# Mutations in a minibinder against a Plesiomonas DUF3850 protein

Target, a DUF3850 domain-containing protein from Plesiomonas: MEAASRASGWYKVQMFDEPRSELAAYDAESGEWFVNGDNERFQDKHFSFIGKKMVMAPSGELMPIKENVMPTGRVHELKILPQFFNSVIRGDKRAELRKNDRDYQVGDALMLREWTEDHGYSGMVTAHIISDVSDVGFIAEGYVMLSMYKPVEHINAVLVNAPQFVTIRCSL

Starting binder, 76 residues: MKKKEEIKKLLFKLSDNVSELLKSGNIDGIDIAIVITELVNEVVIKLNGSPDETIKHLEKMIKESEDKIAELRAQQ

Here is the predicted structure of the unmutated complex.
């Protein structure tokens, strides 16, 4: 099973003989669980259900991660001109029109690297997940429209479970 | 001049780490990669004109991303 890839953090779980689910903390280093207020450590086999990783909403409430698309682990590095790069990071531009020379799939990551002909890569990048691949060959042969998104809820969840990045952000 | 070159070098290193994290296929690695790109944008914009502080923040992000990459590799 896929237990080896589970991240440390809070999850909704259910014990076999319990009518209600509970919040539990998973420690990926040990592979063990801590259930609220319990000194005993548990393992995956002690639960009838292990839910999705919880995220911290702006209200402070823990919520399950809203999973739109299953990540594939494939990454496409693409050049993007500065004006379009800036529009993407502002959240104004949410799609890319590209030749389908890379077999783009829903769930692939797009790594958009800011680049100009005169100066090459600036080093600035932005990353998104493909949510839709639309064939637009009826207008531009061999082209696809790649719809993409950045999972905002994941940023808050990462900050809750990765305090080293919270410190960096707060010192700005 | 030299500080601008140093910042660019650090940005390339971070982009390499972002690529590695995205390729992991691991949700935590992907989440951290996305957070790094957001934080780099904030650092570059908010600390424009403060190259020493920019370098300090980028170096910390590089260390934290390298630690996460090592953690993910150890889970294999």
């Amino acid at each position: 099973m896929e237990a080896a890839s589970r991240a440390s953090g809070w999850y909704k779980v259910q014990m076999f003989d319990e009518p209600r689910s509970e919040l539990a903390a998973y420690d990926a280093e040990s592979g063990e669980w801590f259930v609220n207020g319990d000194n005993e450590r548990f393992q995956d086999k002690h639960f009838s259900f292990i839910g999705k990783k919880m995220v911290m909403a702006p209200s402070g409430e823990l919520m399950p991660i809203k999973e739109n698309v299953m990540p594939t682990g494939r990454v496409h590095e693409l050049k993007i001109l500065p004006q379009f790069f800036n529009s993407v990071i502002r959240g104004d531009k949410r799609a890319e029109l590209r030749k389908n020379d890379r077999d783009y799939q829903v769930g692939d990551a797009l790594m958009l690297r800011e680049w100009t002909e005169d100066h090459g890569y600036s080093g600035m990048v932005t990353a998104h997940i493909i949510s839709d691949v639309s064939d637009v060959g009826f207008i531009a042969e061999g082209y696809v429209m790649l719809s993409m998104y950045k999972p905002v809820e994941h940023i808050n969840a990462v900050l809750v479970n990765a305090p080293q990045f919270v410190t960096i952000r707060c010192s700005l | 001049m030299k500080k601008k070159e140093e910042i660019k070098k650090l940005l390339f290193k971070l982009s390499d780490n972002v690529s590695e994290l995205l390729k992991s296929g691991n949700i935590d690695g992907i989440d951290i990669a996305i957070v790094i790109t957001e934080l780099v944008n904030e650092v570059v914009i908010k600390l424009n004109g403060s190259p020493d502080e920019t370098i300090k923040h980028l170096e910390k992000m590089i260390k934290e991303s390298e630690d996460k990459i090592a953690e993910l590799r150890a889970q294999q």

The site spanned a sheet and a helical region of the target. Binder helix 1 lay over the strand residues Val75, Glu77 and Met111 and the Tyr121–Met124 segment. Helix 2 ran along the target's Lys150, Ile155, Val158, Phe165 and Arg169, and helix 3 reached its Gln164 and Ile168.

All structures and binding outcomes were computed, not measured. Each variant carried mutations in the binder and was compared with the working design, the best sequence up to that point.

## 1. Lys23 to Met and Lys46 to Asn

Lys23 in helix 1 rested on target Val75, and Lys46 in helix 2 grazed target Leu172. The variant was expected to bind far less tightly than the working design. No reliable complex emerged, and these modest original contacts did not explain so large a loss.

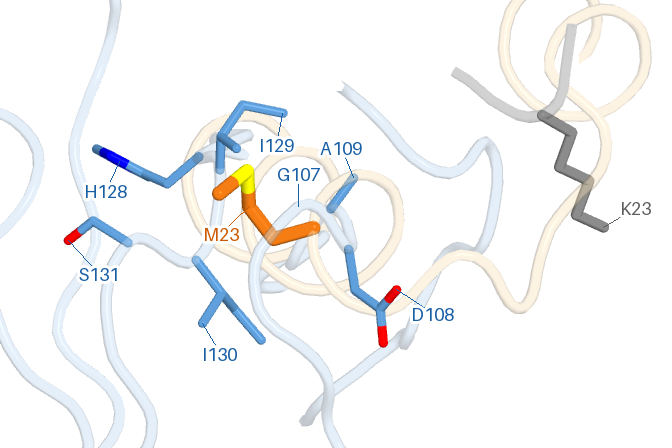
Lys23 to Met, overlaid on the earlier pose, with the old side chain gray, the new one orange and target residues, including Ala109 and Ile129, blue. In every panel, a dashed line is a polar contact in that particular model; a bond that most other predictions lack is treated as absent in the text.

## 2. Phe12 to Tyr and Leu39 to Phe

Phe12 in helix 1 lay against target Tyr121 and Gly123, and Leu39 in helix 2 against target Phe165 and Arg169. According to the prediction, the variant bound far worse, with no dependable placement. Both mutations added bulk, which may have crowded either patch.

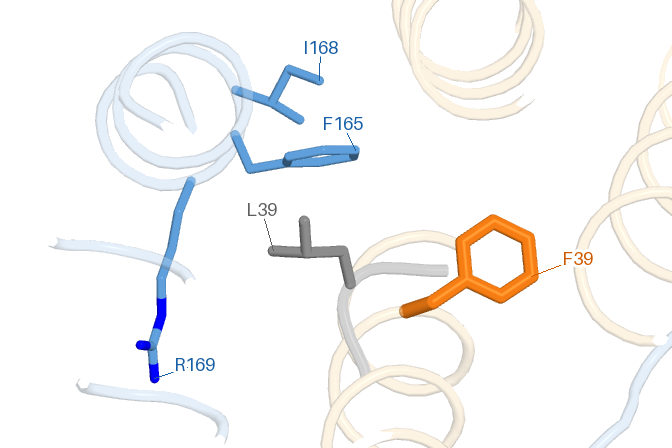
Leu39 to Phe, overlaid on the earlier pose, with target Phe165, Ile168 and Arg169.

## 3. Leu11 to Val and Glu64 to Leu

Leu11 in helix 1 covered target Gly123 and Met124, while Glu64 in helix 3 met target Gln164 and Phe165. The computed verdict was much worse binding, and the binder's position was uncertain. Valine is shorter and less suited to helices, and leucine offers glutamine no polar partner, so either could have contributed.

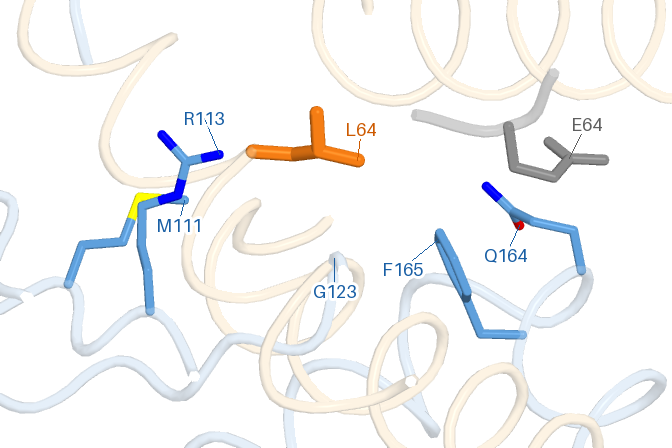
Glu64 to Leu, overlaid on the earlier pose, with target residues including Gln164 and Phe165.

## 4. Leu11 to Phe and Ser19 to Arg

Leu11 contacted target Gly123 and Met124. Further along helix 1, Ser19 hydrogen-bonded to target Glu77 and touched Met111. The predicted advantage went to the working design by a wide margin, and the variant had no convincing pose. Arginine could in principle pair with Glu77, but its broad tip, or the rigid ring at position 11, may have fitted poorly.

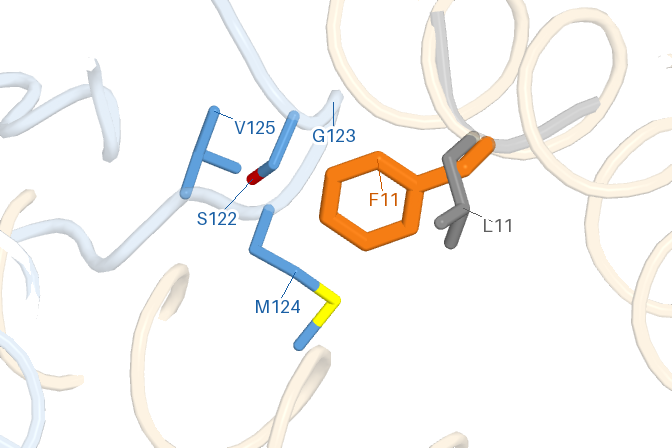
Leu11 to Phe, overlaid on the earlier pose, with target Ser122 through Val125.

## 5. Leu11 to Asp and Asn41 to Ile

Leu11 made nonpolar contact with target Gly123 and Met124, and Asn41 in helix 2 brushed target Ile89 and Met124. With these mutations, the complex was predicted to form far less readily, and its geometry was unresolved. Burying aspartate's charge against a methionine was a plausible cost, though Ile41 was not tested separately.

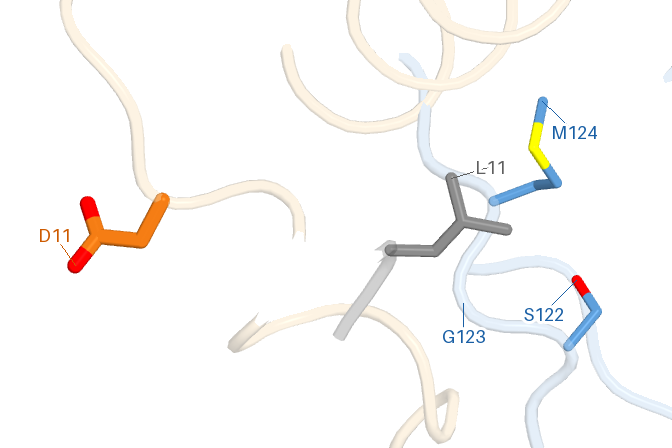
Leu11 to Asp, overlaid on the earlier pose, with target Ser122, Gly123 and Met124.

## 6. Glu42 to Asp and Glu64 to Asn

Glu42 in helix 2 formed a salt bridge with target Arg169, and Glu64 adjoined target Gln164 and Phe165. The modelled binding showed a large regression, without a trustworthy arrangement. Each replacement was one carbon shorter and less favorable in a helix, so lost reach or a less stable fold could have been responsible.

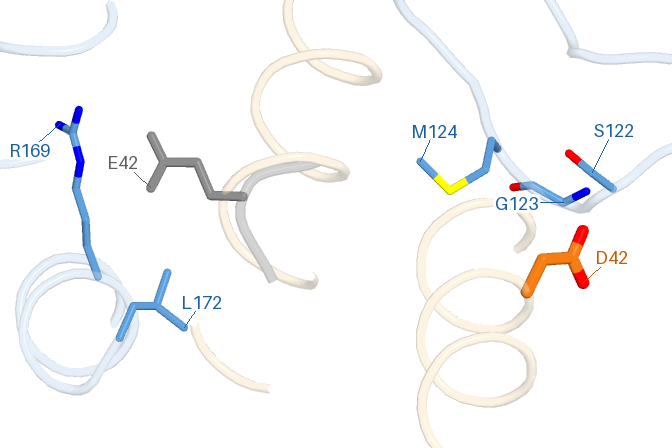
Glu42 to Asp, overlaid on the earlier pose, with target residues including Arg169 and Leu172.

## 7. Val18 to Asp and Lys23 to Ile

In helix 1, Val18 sat against target Met111 and Lys23 against target Val75. This variant was expected to bind much more weakly, and it could not be placed reliably. Asp18 probably put a charge on a nonpolar patch. As in variant 1, the loss of Lys23 may also have mattered.

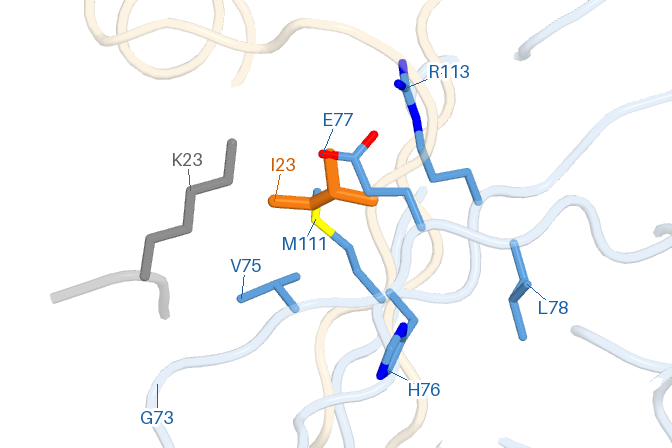
Lys23 to Ile, overlaid on the earlier pose, with target residues including Val75, Glu77 and Met111.

## 8. Leu39 to Phe and Leu47 to Arg

Leu39 touched target Phe165 and Arg169, and Leu47, late in helix 2, touched target Leu172. The prediction put the variant far behind the working design.

Phe39 contacted target Ile168, Arg169 and Leu172 but not Phe165, and Arg47 found no stable partner. Binder His57 lost its hydrogen bond to target Ser171, and binder Asp28 left target Ala7, although binder Ile45 gained contact with target Met124. Together with variant 2, this suggested that a ring at position 39 disturbed the packing, but removing the nonpolar Leu47 may have been costly too.

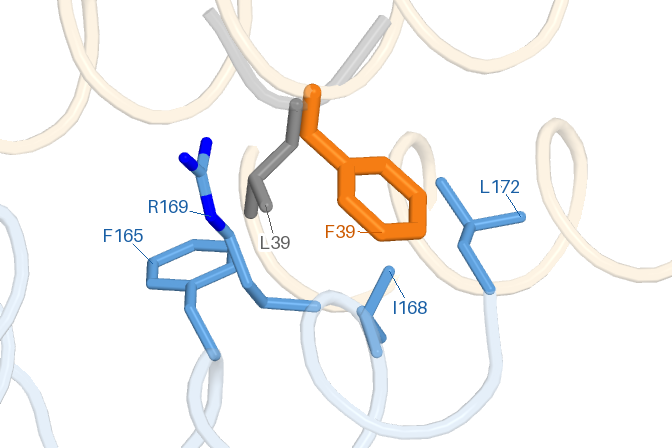
Leu39 to Phe, with target Phe165, Ile168, Arg169 and Leu172.

## 9. Gly25 to Leu and Val35 to Thr

Gly25, in the loop after helix 1, skimmed target Gly73. Val35 in helix 2 nestled among target Ile155, Val158 and Phe165. The computed call was far worse binding, with no credible pose. Threonine would bring a hydroxyl into a hydrophobic cluster, and leucine might strain a turn that relied on glycine's flexibility.

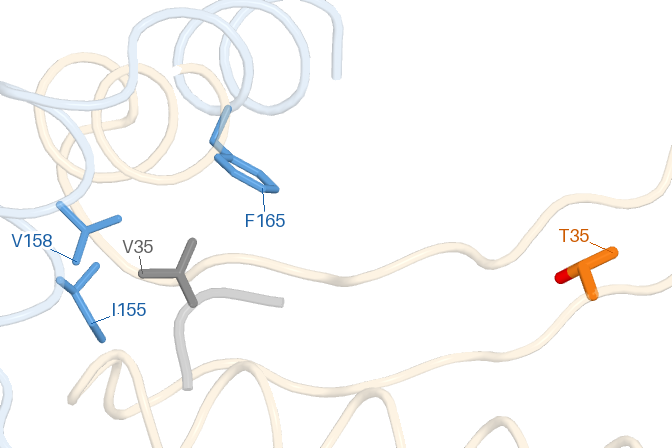
Val35 to Thr, overlaid on the earlier pose, with target Ile155, Val158 and Phe165.

## 10. Ser19 to Lys and Ile27 to Ser

Ser19 hydrogen-bonded to target Glu77 beside Met111, whereas Ile27 in helix 2 had no consistent target contact. The predicted advantage went to the variant, which became the working design.

Lys19 formed a salt bridge with target Glu77 and lay against Met111, a good match for a side chain with a hydrocarbon stem and a charged tip. Ser27 made no lasting contact, and binder Asp28 and Glu38 stopped packing against target Ala7 and Lys150, respectively. The new charge pair was a likely contributor, although replacing a possibly exposed isoleucine could also have helped. Arginine at position 19 had fared poorly in variant 4, but alongside Phe11.

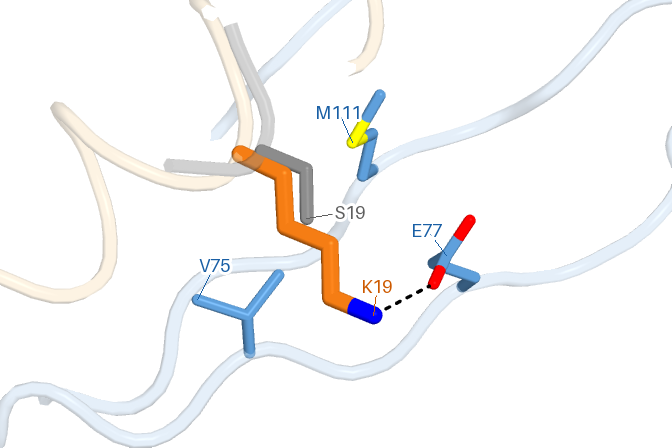
Ser19 to Lys, with target Val75, Glu77 and Met111.

## 11. Leu11 to Met and Asp31 to Ala

Leu11 lay on target Gly123 and Met124, and Asp31 in helix 2 on target Val152 and Val158. After these mutations, the complex was predicted to form more readily, and both were carried forward into the working design.

Met11 kept leucine's partners, perhaps because its flexible, nonpolar chain could adapt where valine, phenylalanine and aspartate might not. Ala31 met target Ile155 and Val158. Nearby, binder Ser27 reached target His154, and binder Asp28 hydrogen-bonded to that histidine and touched Val158. Binder Ser15, Thr37 and Val40 lost packing against target Val125, Thr126 and Met124, respectively. Removing a charge from a hydrophobic surface may have let the start of helix 2 settle closer, but neither mutation was isolated.

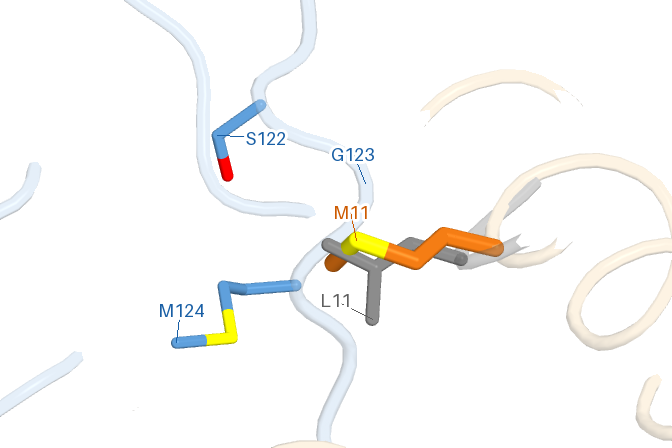
Leu11 to Met, with target Ser122, Gly123 and Met124.

## 12. Ala31 to Arg and Glu38 to Lys

Ala31 fitted against target Ile155 and Val158, and Glu38 in helix 2 was salt-bridged to target Lys150 and Arg169. In modelled binding, the variant was a major step backward.

The binder adopted a different pose, with Arg31 pairing with target Glu77 and touching Met111, and Lys38 lying on target Pro71, Thr72 and Gly73. The original pose was probably disfavored by a large charged residue in alanine's place, by lysine facing positive charges, or by both.

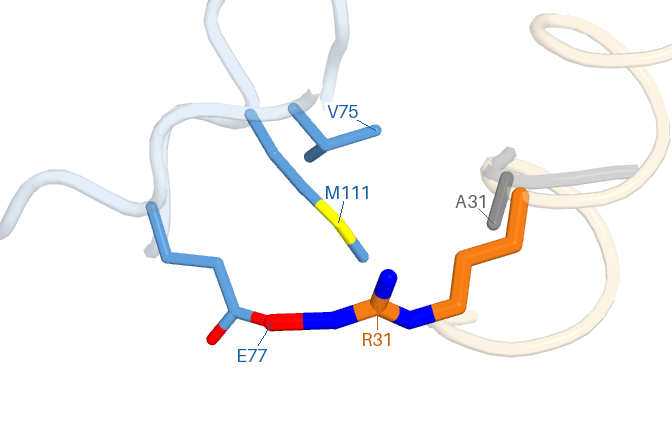
Ala31 to Arg, with the old binder overlaid on the new pose and target Val75, Glu77 and Met111 drawn.

## 13. Leu39 to Ser and Glu64 to Gln

Leu39 contacted target Phe165 and Arg169. Glu64 now hydrogen-bonded to target Gln164 as well as lying against it and Phe165. The variant was expected to bind far less tightly, and no secure pose was found. Serine gave up nonpolar surface, but this was also another poor result without Glu64. Since glutamine has the same reach, the negative charge may have mattered.

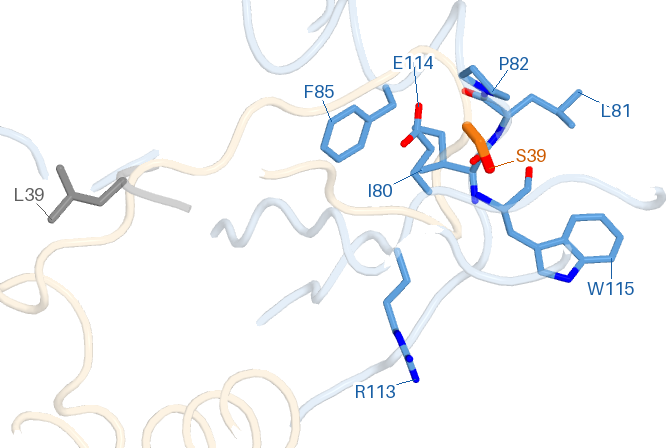
Leu39 to Ser, overlaid on the earlier pose, with target residues including Phe85, Arg113 and Trp115.

## 14. Phe12 to Ile and Leu39 to Ser

Phe12 rested on target Tyr121 and Gly123, and Leu39 on target Phe165 and Arg169. According to the prediction, binding was much worse, and the binder's placement was unclear. Branched isoleucine may have been a poor substitute for a flat ring over glycine, though this variant could not separate its effect from that of Ser39.

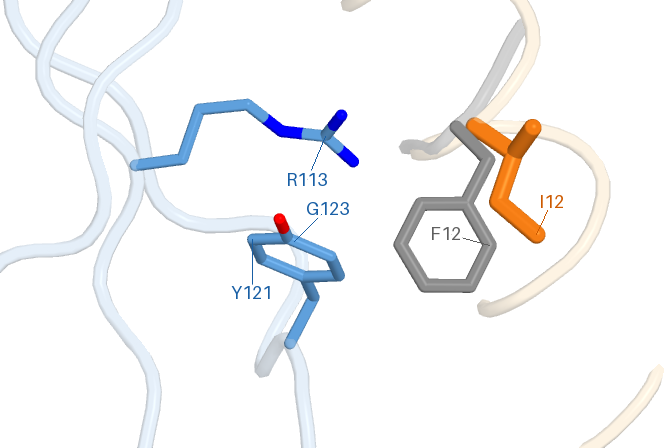
Phe12 to Ile, overlaid on the earlier pose, with target Arg113, Tyr121 and Gly123.

## 15. Ser15 to Tyr and Ile34 to Val

Ser15 in helix 1 made only glancing contact with target Met111, Gly123 and Val125. Ile34 in helix 2 sat among target Ala127, Lys150, Pro151 and Ile155. The computed verdict was worse binding.

Tyr15 packed against serine's neighbors and target Arg113, and hydrogen-bonded to the Gly123 backbone. However, binder Lys8 lost its hold on target Tyr121 and Ser122, and binder Met11 left target Met124. Val34 touched only target Pro151 and Val152, although binder Ile30 and Val35 gained nonpolar contacts. Tyrosine may have wedged helix 1 outward, or valine may have underfilled its site.

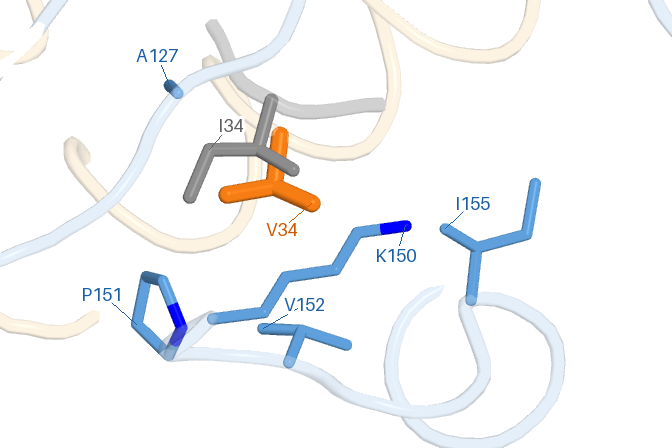
Ile34 to Val, with target Ala127, Lys150, Pro151, Val152 and Ile155.

## 16. Ser15 to Asp and Glu38 to Met

Ser15 lightly touched target Met111, Gly123 and Val125, while Glu38 paired with target Lys150 and Arg169. The prediction strongly favored the working design.

Asp15 gained a salt bridge with target Arg113, but Met38 merely leaned on Lys150, and binder Asp28 lost target His154 and Val158. As in variant 12, removing the acid between positive target residues was a likely cost. Aspartate may also have been unwelcome beside the nonpolar strand residues.

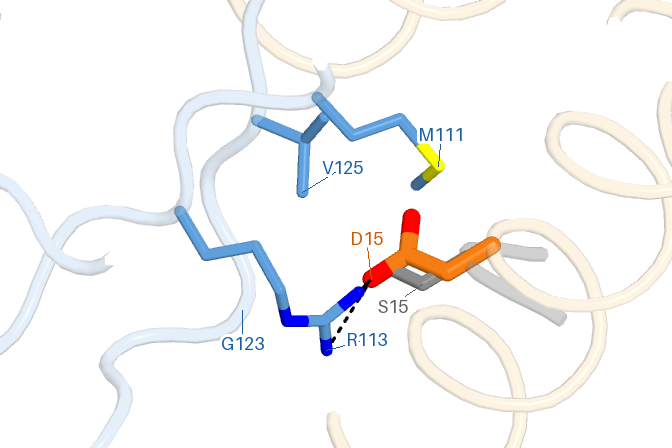
Ser15 to Asp, with target Met111, Arg113, Gly123 and Val125.

## 17. Leu39 to Ser and Ile45 to Thr

Leu39 lay against target Phe165 and Arg169, and Ile45 in helix 2 had no persistent target contact. The complex was predicted to form about as readily as before, and the working design was retained.

Ser39 hydrogen-bonded to the backbone of target Phe165, while Thr45 stayed unengaged. Binder Val35 and Val43 gained contact with target Val158 and Ile168, respectively, while binder Asp28 lost target His154 and Val158. The new contacts may have offset the missing leucine. Serine was thus tolerated here, which pointed toward Gln64 and Ile12 as the liabilities in variants 13 and 14, unless Thr45 had compensated.

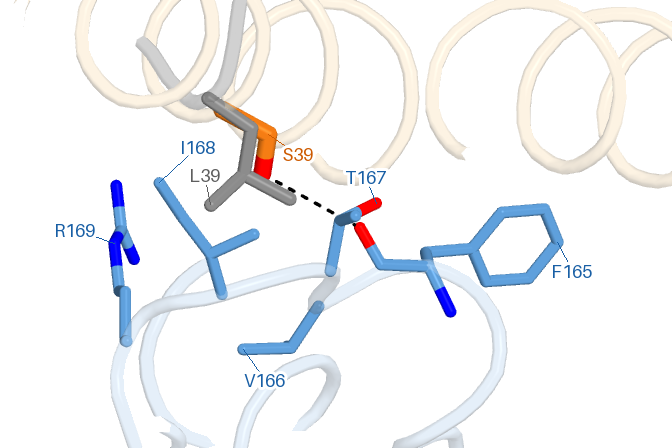
Leu39 to Ser, with target Phe165 through Arg169.

## The final design and the target's preferences

The best design was variant 11, which combined Leu11 to Met, Ser19 to Lys, Ile27 to Ser and Asp31 to Ala. It was predicted to bind far better than the starting binder, with a confidently modelled interface.

Final binder: MKKKEEIKKLMFKLSDNVKELLKSGNSDGIAIAIVITELVNEVVIKLNGSPDETIKHLEKMIKESEDKIAELRAQQ

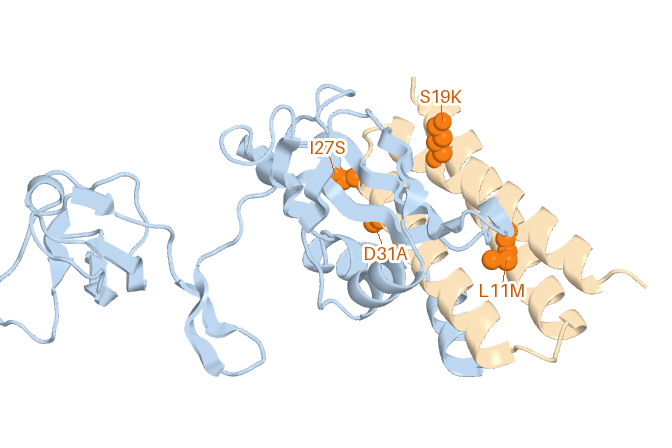
The final complex, with the target pale blue, the binder pale orange and the side chains that differ from the start as orange spheres.

Because the mutations came in pairs, preferences at single positions remained inferences. On helix 1, the predictions favored flexible, nonpolar Met11 and aromatic Phe12 over the target's Tyr121–Met124 segment, a small residue at position 15, and Lys19 opposite target Glu77. Binder Val18, Leu22 and Lys23 covered the target's strands around Met111 and Val75.

On helix 2, they favored small, uncharged Ala31 and aliphatic Ile34 and Val35 against the hydrophobic surface around target Ile155, Val158 and Phe165. Glutamates at binder positions 38 and 42 matched target Lys150 and Arg169, and Glu64 on helix 3 suited target Gln164. Binder position 39 accepted leucine and, in one context, serine.

The predictions disfavored variants with charged or polar groups in the nonpolar contacts at binder positions 11, 18 and 35, added bulk at 15, 31 or 39, or replacements for Phe12 or the interface glutamates. New salt bridges and hydrogen bonds did not improve predicted binding in variants that gave up key existing contacts.